Researcher: The target is an SCP2 sterol-binding domain-containing protein from Amphritea sp.: MSDTQAMFEEMVGRFSSSAANGLDAVFQYKLDEGDAYFAAISEGDCTLGKGEHDDPSVVLLMDNQTFSEVLSGEANGMQAFMSGKIRAEGDIMLATRLETLFPVG

The starting binder is a nanobody, numbered sequentially along its chain: EVQLVESGGGLVQPGGSLRLSCAASDYTIRFDLVGWYRQAPGKGREFVAAILDTGTTTYADSVKGRFTISRDNSKNTVYLQMNSLRAEDTAVYYCAAVNLRISSDKYWGQGTQVTVSS

In silico complex, binder last:
């Protein structure tokens, strides 16, 4: 298991089904290096997928260091977005829910 | 095109306070996410604080506990209350806003100077 895959598995393991409350969405992650991953939320569950989803709701682009720092809580996701370290495409309003869907720590 | 106008800057002594305002020129334009940035001479633009339309806030570590961001949606205005100011807070302060329903692009103001000096 790559360090990147382990980080995405940790993120998905933090999933809050109560915060999802009926959300159906696919969060596609594209890092600068390595494979892409996506988190698919449906029926109160979250499933990690490897690769690119056919119809993602929002695409999040960042380098691997930014992802690691946000996952660990060393960096704030909203700050990273405002600083241009995270870019978002598609339904960008969904990205504002990531802190409640996948809380740090 | 929408213009953001910062106000409230000025000269203040160390330990003093200032309140900055950021207002949109067109009250019909919705901004889902508004942030404050600052740029000291010879340095890059640095994040200070941001607020979502829901009221969720975040702060840079260097200003936590001293600065408070707030918004008045009825006036389409965002405020930055700056307390316990230090010489290191001297910078041009910029607001930036994003309409997340449209794009991730930022609309920037022209900036307001804050100078902390005895």

Where do they meet?

Modeller: On a largely hydrophobic, helical patch of the target: M78, F81, M82, I92, M93 and T96. The binder covers it with all three CDR loops and framework residues Y37 and F47, while its T58 hydrogen-bonds to target N76 and Q79. All structures and binding effects here are computed estimates, untested by experiment.

Researcher: The first mutation is S to I at position 103, in CDR3, where serine grazes target I92. Might the variant be expected to bind more poorly?

Modeller: Yes, far more poorly, with no reliable pose predicted. Branched isoleucine may not suit this part of the loop. The starting design stays the parent, the best so far, on which each step builds.

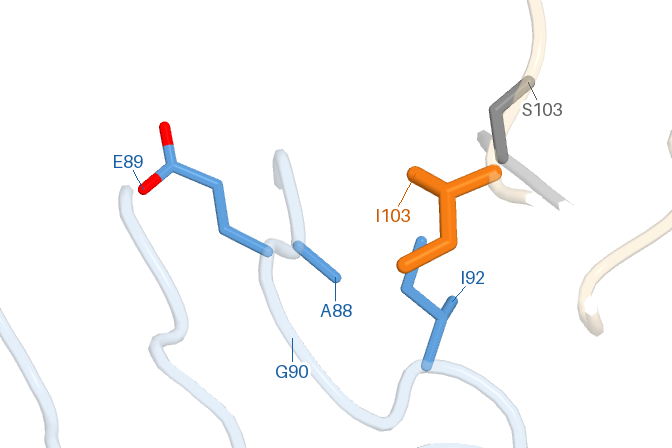
S to I at position 103, overlaid on the parent's pose near target A88 and I92, with the old side chain gray, the new orange and target residues blue. Each close-up shows one of several predicted models, with close polar atoms joined by dashes; only those that persist from model to model count as bonds in the text.

Researcher: Next is S to Q at position 104, in CDR3, where serine rests against target F81. Does the model say this hurts or helps binding?

Modeller: It helps, and this becomes the parent. Glutamine keeps the F81 contact and hydrogen-bonds to the target backbone at F81, I86 and A88, although binder Y37 and F47 lose hold of target M82. The longer side chain probably brings its amide to backbone groups that serine cannot reach.

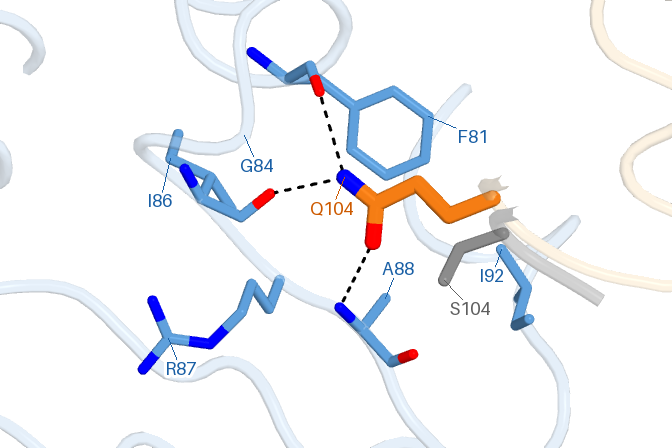
S to Q at position 104, with target F81, I86 and A88.

Researcher: Now L to Y at position 33, L to F at 100 and Q to K at 104. L33, in CDR1, touches target M78, F81 and M82; L100, in CDR3, touches F81 and M93; Q104 makes those backbone bonds. Does this improve predicted binding?

Modeller: No, it makes it far worse, leaving no dependable pose. The rings may crowd the patch, and lysine cannot both donate and accept hydrogen bonds as an amide does, but these effects can't be separated.

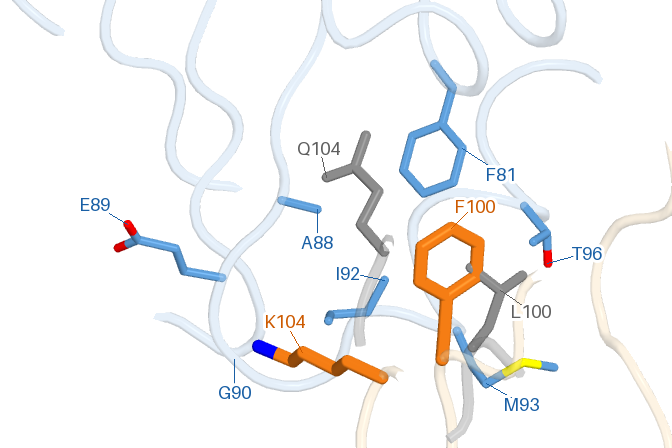
L to F at position 100 and Q to K at 104, overlaid on the parent's pose near target F81, A88 and M93.

Researcher: Take L to I at position 33 alone, replacing the leucine against target M78, F81 and M82. Does that bring stronger predicted binding than the parent's?

Modeller: No, modelled binding weakens. Isoleucine keeps F81 and M82 but loses M78, possibly because it branches closer to the backbone. Target R87 gains a contact with binder Q104 and a salt bridge with D105, which don't compensate.

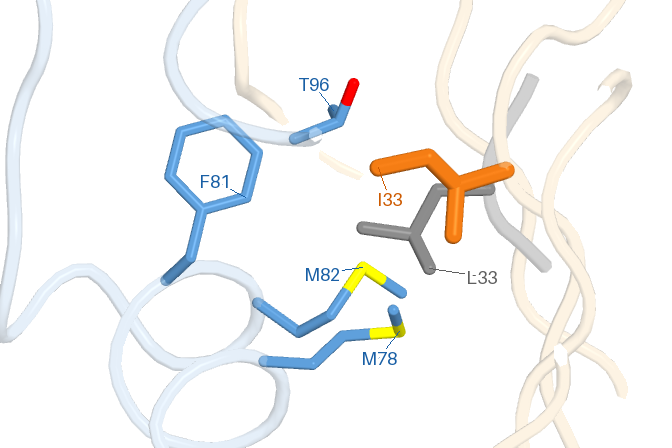
L to I at position 33, with target M78, F81 and M82.

Researcher: Then I to V at position 51, Q to L at 104 and K to W at 106. I51, in CDR2, has no steady contact; Q104 and K106 bond to the target backbone, K106 at M82. Is my colleague right to expect poorer binding?

Modeller: No, predicted binding is comparable, so the parent stays. The pose differs, though: L104 meets target E99, while W106 lies against M93, L94 and R97 and hydrogen-bonds to T96. V51 remains out of contact. The new contacts may offset the lost backbone bonds.

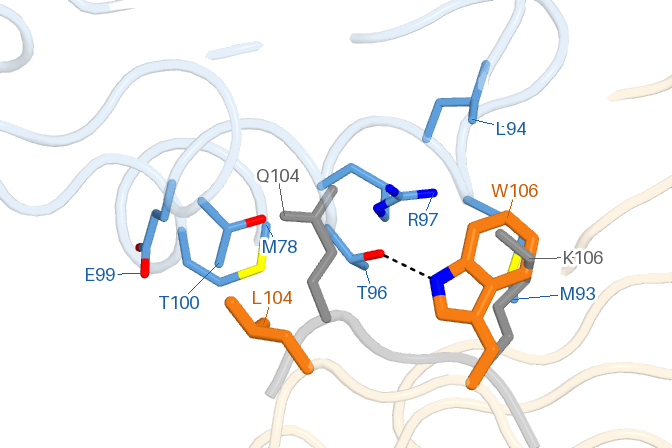
Q to L at position 104 and K to W at 106, with the old binder overlaid on the new pose near target M93, R97 and E99.

Researcher: Consider I to P at position 51, R to N at 101 and I to P at 102. Only R101, in CDR3, reaches the target, brushing M93. Is the complex predicted to strengthen or weaken?

Modeller: It weakens greatly, and no clear pose emerges. Lost contacts explain little; the prolines might distort the binder's backbone.

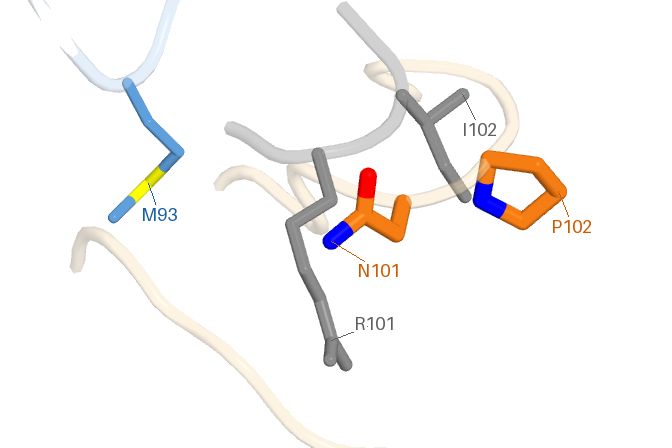
R to N at position 101 and I to P at 102, overlaid on the parent's pose near target M93.

Researcher: Next come G to I at position 35, L to F at 52 and L to I at 100. G35 skims target M82, L52 in CDR2 touches M78 and T96, and L100 touches F81 and M93. Might we expect poorer binding?

Modeller: Yes, much poorer binding is expected, without a trustworthy pose. Added bulk at 35 or 52, or altered branching at 100, could be responsible.

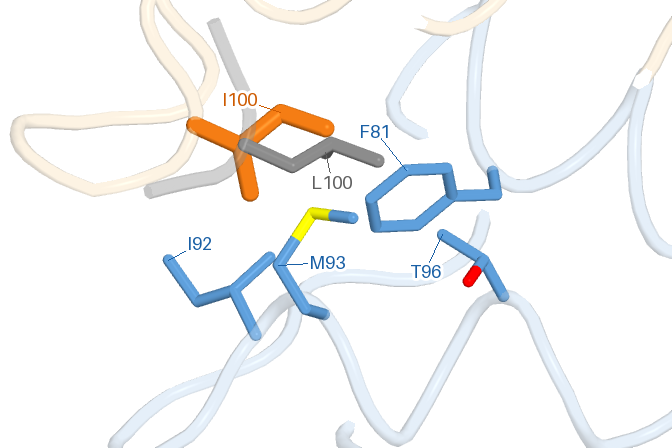
L to I at position 100, with target F81, I92 and M93.

Researcher: What about L to V at position 52, where leucine sits on target M78 and T96? Say whether it hurts or helps in the model.

Modeller: It hurts. Valine only grazes both residues, though binder Q104 gains target R87. Being one carbon shorter, it probably leaves the space underfilled.

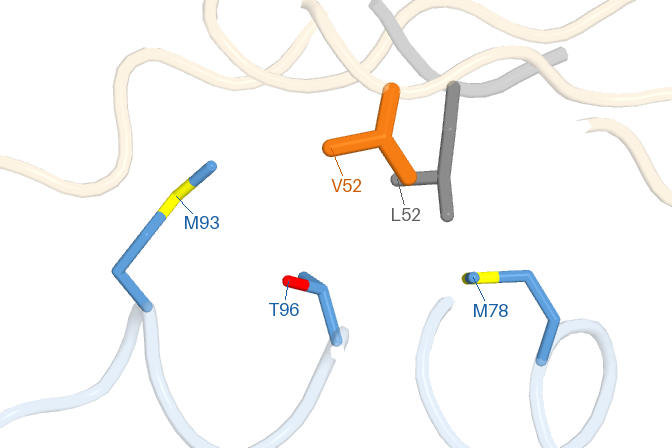
L to V at position 52, with target M78 and T96.

Researcher: Now L to W at position 52 and L to F at 100, replacing the leucines on target M78 and T96, and on F81 and M93. Does predicted binding improve?

Modeller: No, it becomes far worse, with no convincing pose. Either ring may be too bulky. Together with the valine result, this suggests that position 52 suits a medium-sized side chain.

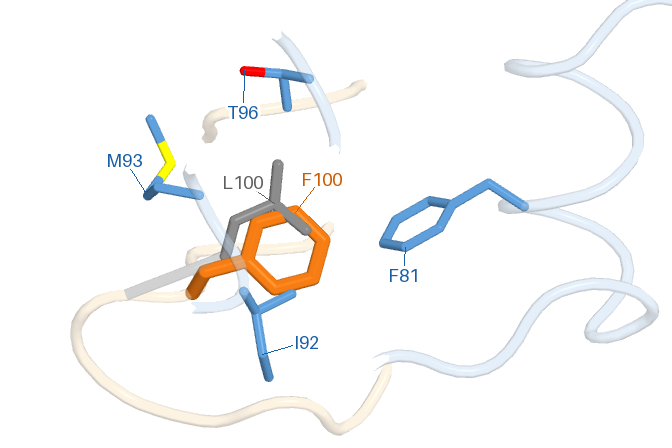
L to F at position 100, overlaid on the parent's pose near target F81, I92 and M93.

Researcher: Then L to F at position 33, G to W at 35 and Q to W at 104. L33 touches target M78, F81 and M82, G35 skims M82, and Q104 bonds to the target backbone. Is stronger binding predicted?

Modeller: No, predicted binding weakens drastically and the pose is uncertain. So many aromatic rings plausibly overcrowd target F81 and M82, and the amide is gone too.

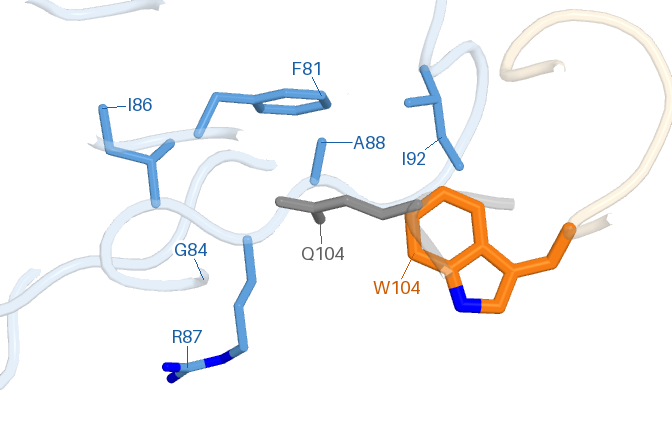
Q to W at position 104, overlaid on the parent's pose near target F81, I86 and A88.

Researcher: Take D to L at position 32, S to K at 103 and Q to L at 104. D32, in CDR1, touches target M93, S103 grazes I92, and Q104 makes its backbone bonds. My colleague expects poorer binding; do you?

Modeller: Yes, the prediction is far poorer, with no settled pose. Leucine cannot make glutamine's bonds, but an earlier L104 variant matches the parent, so the other mutations may matter too.

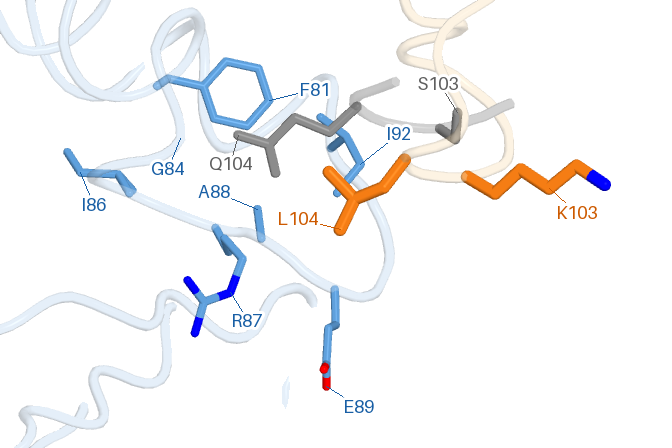
Q to L at position 104 and S to K at 103, with target F81, A88 and I92.

Researcher: Now L to W at position 33 alone, where leucine meets target M78, F81 and M82. Does that strengthen or weaken the modelled complex?

Modeller: It weakens it severely, and no reliable pose remains. Tryptophan is probably too large for a space that leucine fits.

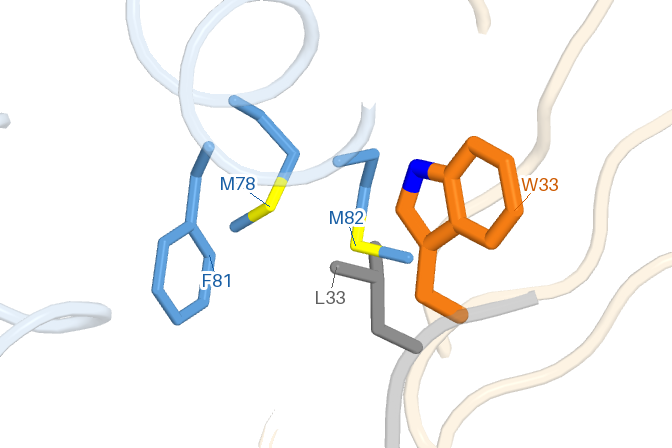
L to W at position 33, with target M78, F81 and M82.

Researcher: Next are T to S at position 54, in CDR2, and V to W at 98, in CDR3. Neither old residue steadily touches the target. Might the variant be expected to bind more poorly?

Modeller: No, it should bind better, and it becomes the parent. S54 makes no steady contact, but W98 presses on target M82, as binder Y37, F47 and A50 now do. Binder L33 loses target M78, and K106 loses its backbone bond. Enclosing the methionine with aromatic rings is the likely benefit, though neither mutation appears alone.

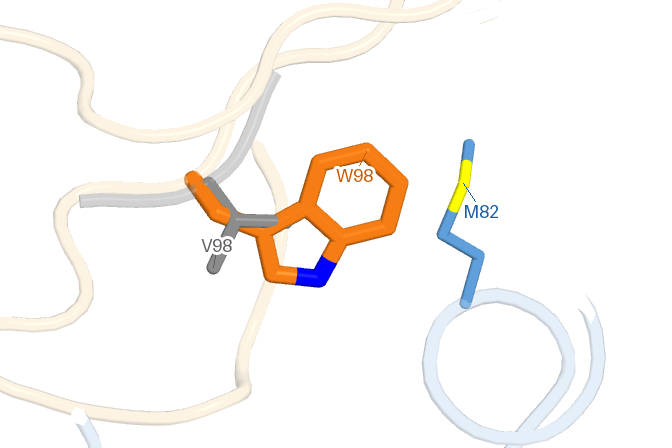
V to W at position 98, with target M82.

Researcher: Then L to I at position 33 and T to Y at 56. L33 now touches target F81 and M82, while T56, in CDR2, brushes M78 and E99. Does the pair hurt or help predicted binding?

Modeller: It hurts. Y56 lies against target M78 and hydrogen-bonds to E99, and I33 keeps both contacts, but binder Y37 loses target M82. Packing around that methionine may be disturbed.

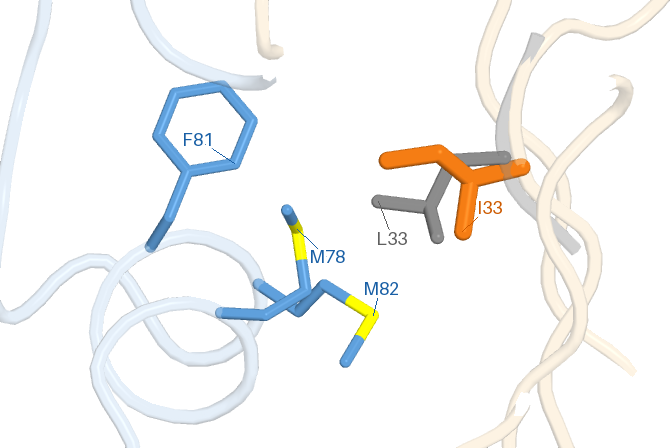
L to I at position 33, with target M78, F81 and M82.

Researcher: And L to I at position 33 by itself, replacing this parent's leucine on target F81 and M82? Does predicted binding improve?

Modeller: No, it gets far worse. I33 retains only M82, while binder Q104 loses its packing on target F81 and its backbone bonds to F81 and I86. Leucine's shape may help seat the neighbouring loop. The milder loss in the previous step suggests that Y56 partly compensates.

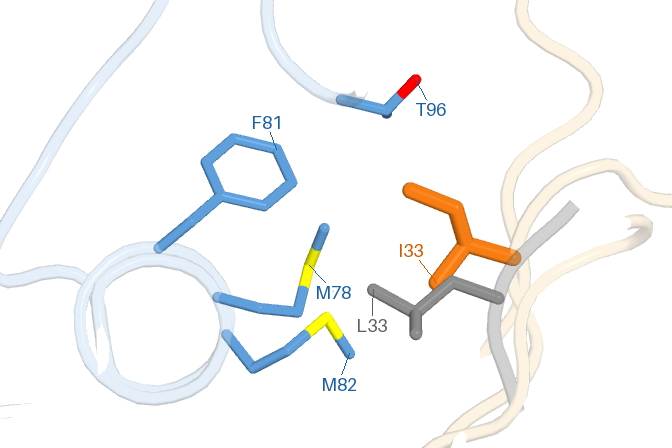
L to I at position 33, with target M78, F81, M82 and T96.

Researcher: Now D to Q at position 32, L to I at 33 and T to Y at 56. D32 touches target M93, L33 touches F81 and M82, and T56 brushes M78 and E99. Is binding expected to beat the parent's?

Modeller: No, predicted binding weakens. Q32 keeps target M93 and Y56 rests on M78. Binder W98 gains target F81 and Y37 bonds to the M82 backbone, but I33, L100 and Q104 all lose F81, which probably outweighs those gains.

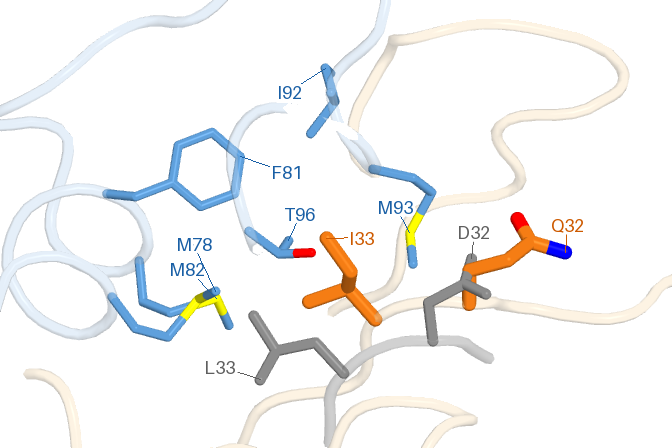
L to I at position 33 and D to Q at 32, with target F81, M82 and M93.

Researcher: Consider D to L at position 32, L to Y at 33 and S to I at 103. The old residues meet target M93, F81 and M82, and, faintly, I92, respectively. My colleague expects poorer binding. What is your view?

Modeller: The model agrees: far poorer, with no credible pose. Isoleucine at 103 and a large ring at 33 are each unfavourable alone in earlier steps, so this says little about L32.

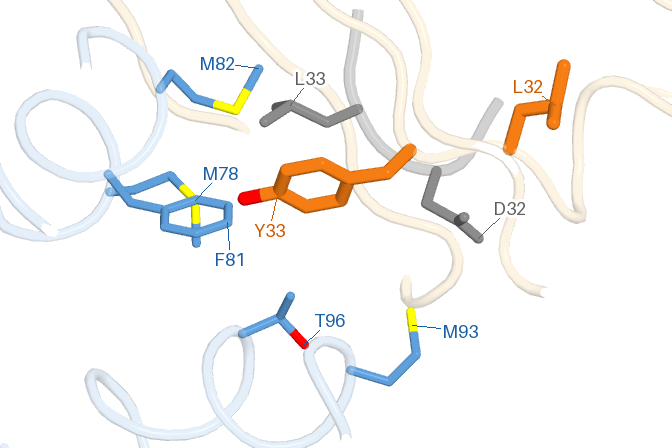
L to Y at position 33 and D to L at 32, with target F81, M82 and M93.

Researcher: Take D to Q at position 32, T to Y at 56 and K to P at 106. D32 touches target M93, T56 brushes M78 and E99, and K106 now only skims M82. Does the modelled complex strengthen or weaken?

Modeller: It strengthens, and all three are kept. Q32 stays on target M93, Y56 hydrogen-bonds to N76 and lies against M78 and E99, and P106 has no steady contact. Binder L33 regains target M78. Tyrosine's ring and hydroxyl plausibly suit this partly polar rim, but no mutation is isolated here.

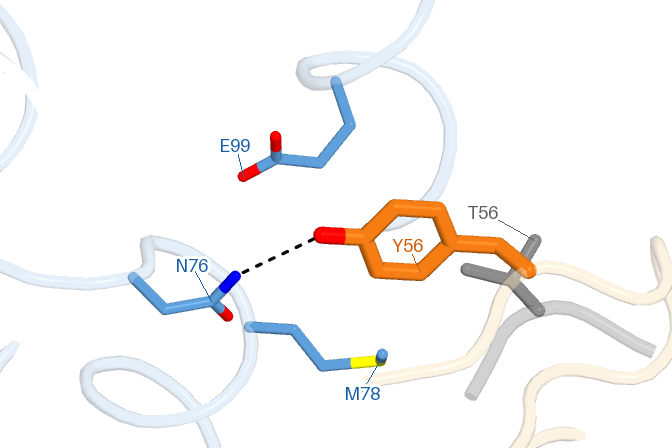
T to Y at position 56, with target N76, M78 and E99.

Researcher: Which design is best overall?

Modeller: That one, predicted to bind far better than the start, with a confidently modelled interface: EVQLVESGGGLVQPGGSLRLSCAASDYTIRFQLVGWYRQAPGKGREFVAAILDSGYTTYADSVKGRFTISRDNSKNTVYLQMNSLRAEDTAVYYCAAWNLRISQDPYWGQGTQVTVSS

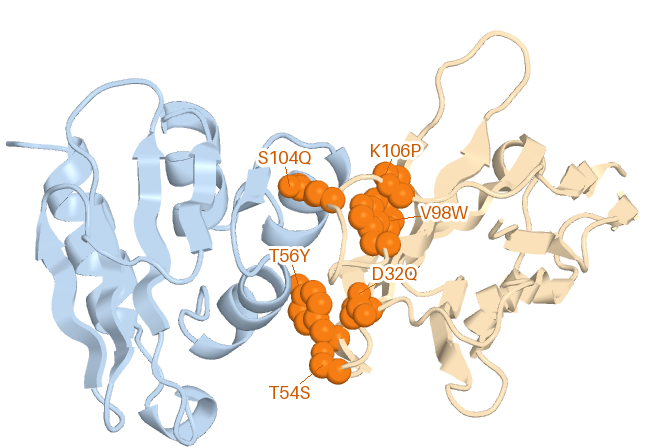
The final complex, with the target pale blue, the binder pale orange and side chains that differ from the start as orange spheres.

Researcher: So what does this target want from a binder?

Modeller: The predictions favor closely fitted hydrophobic side chains, edged with hydrogen bonds. Binder leucines carry the centre: L33 on target M78, F81 and M82, L52 on M78 and T96, and L100 on F81, I92 and M93. Binder Y37, F47, A50 and W98 enclose target M82. At the edges, the models favor a long amide at 104 for the target backbone at F81, I86 and A88, and hydroxyl-bearing Y56 and T58 near target N76. Support for W98 and Y56 comes only from combined mutations.

The predictions argue against isoleucine or tryptophan at 33, valine at 52 and isoleucine at 103. Rings at 52 or 100, bulk at 35 and prolines at 51 or 102 also look risky, though they appear only alongside other mutations.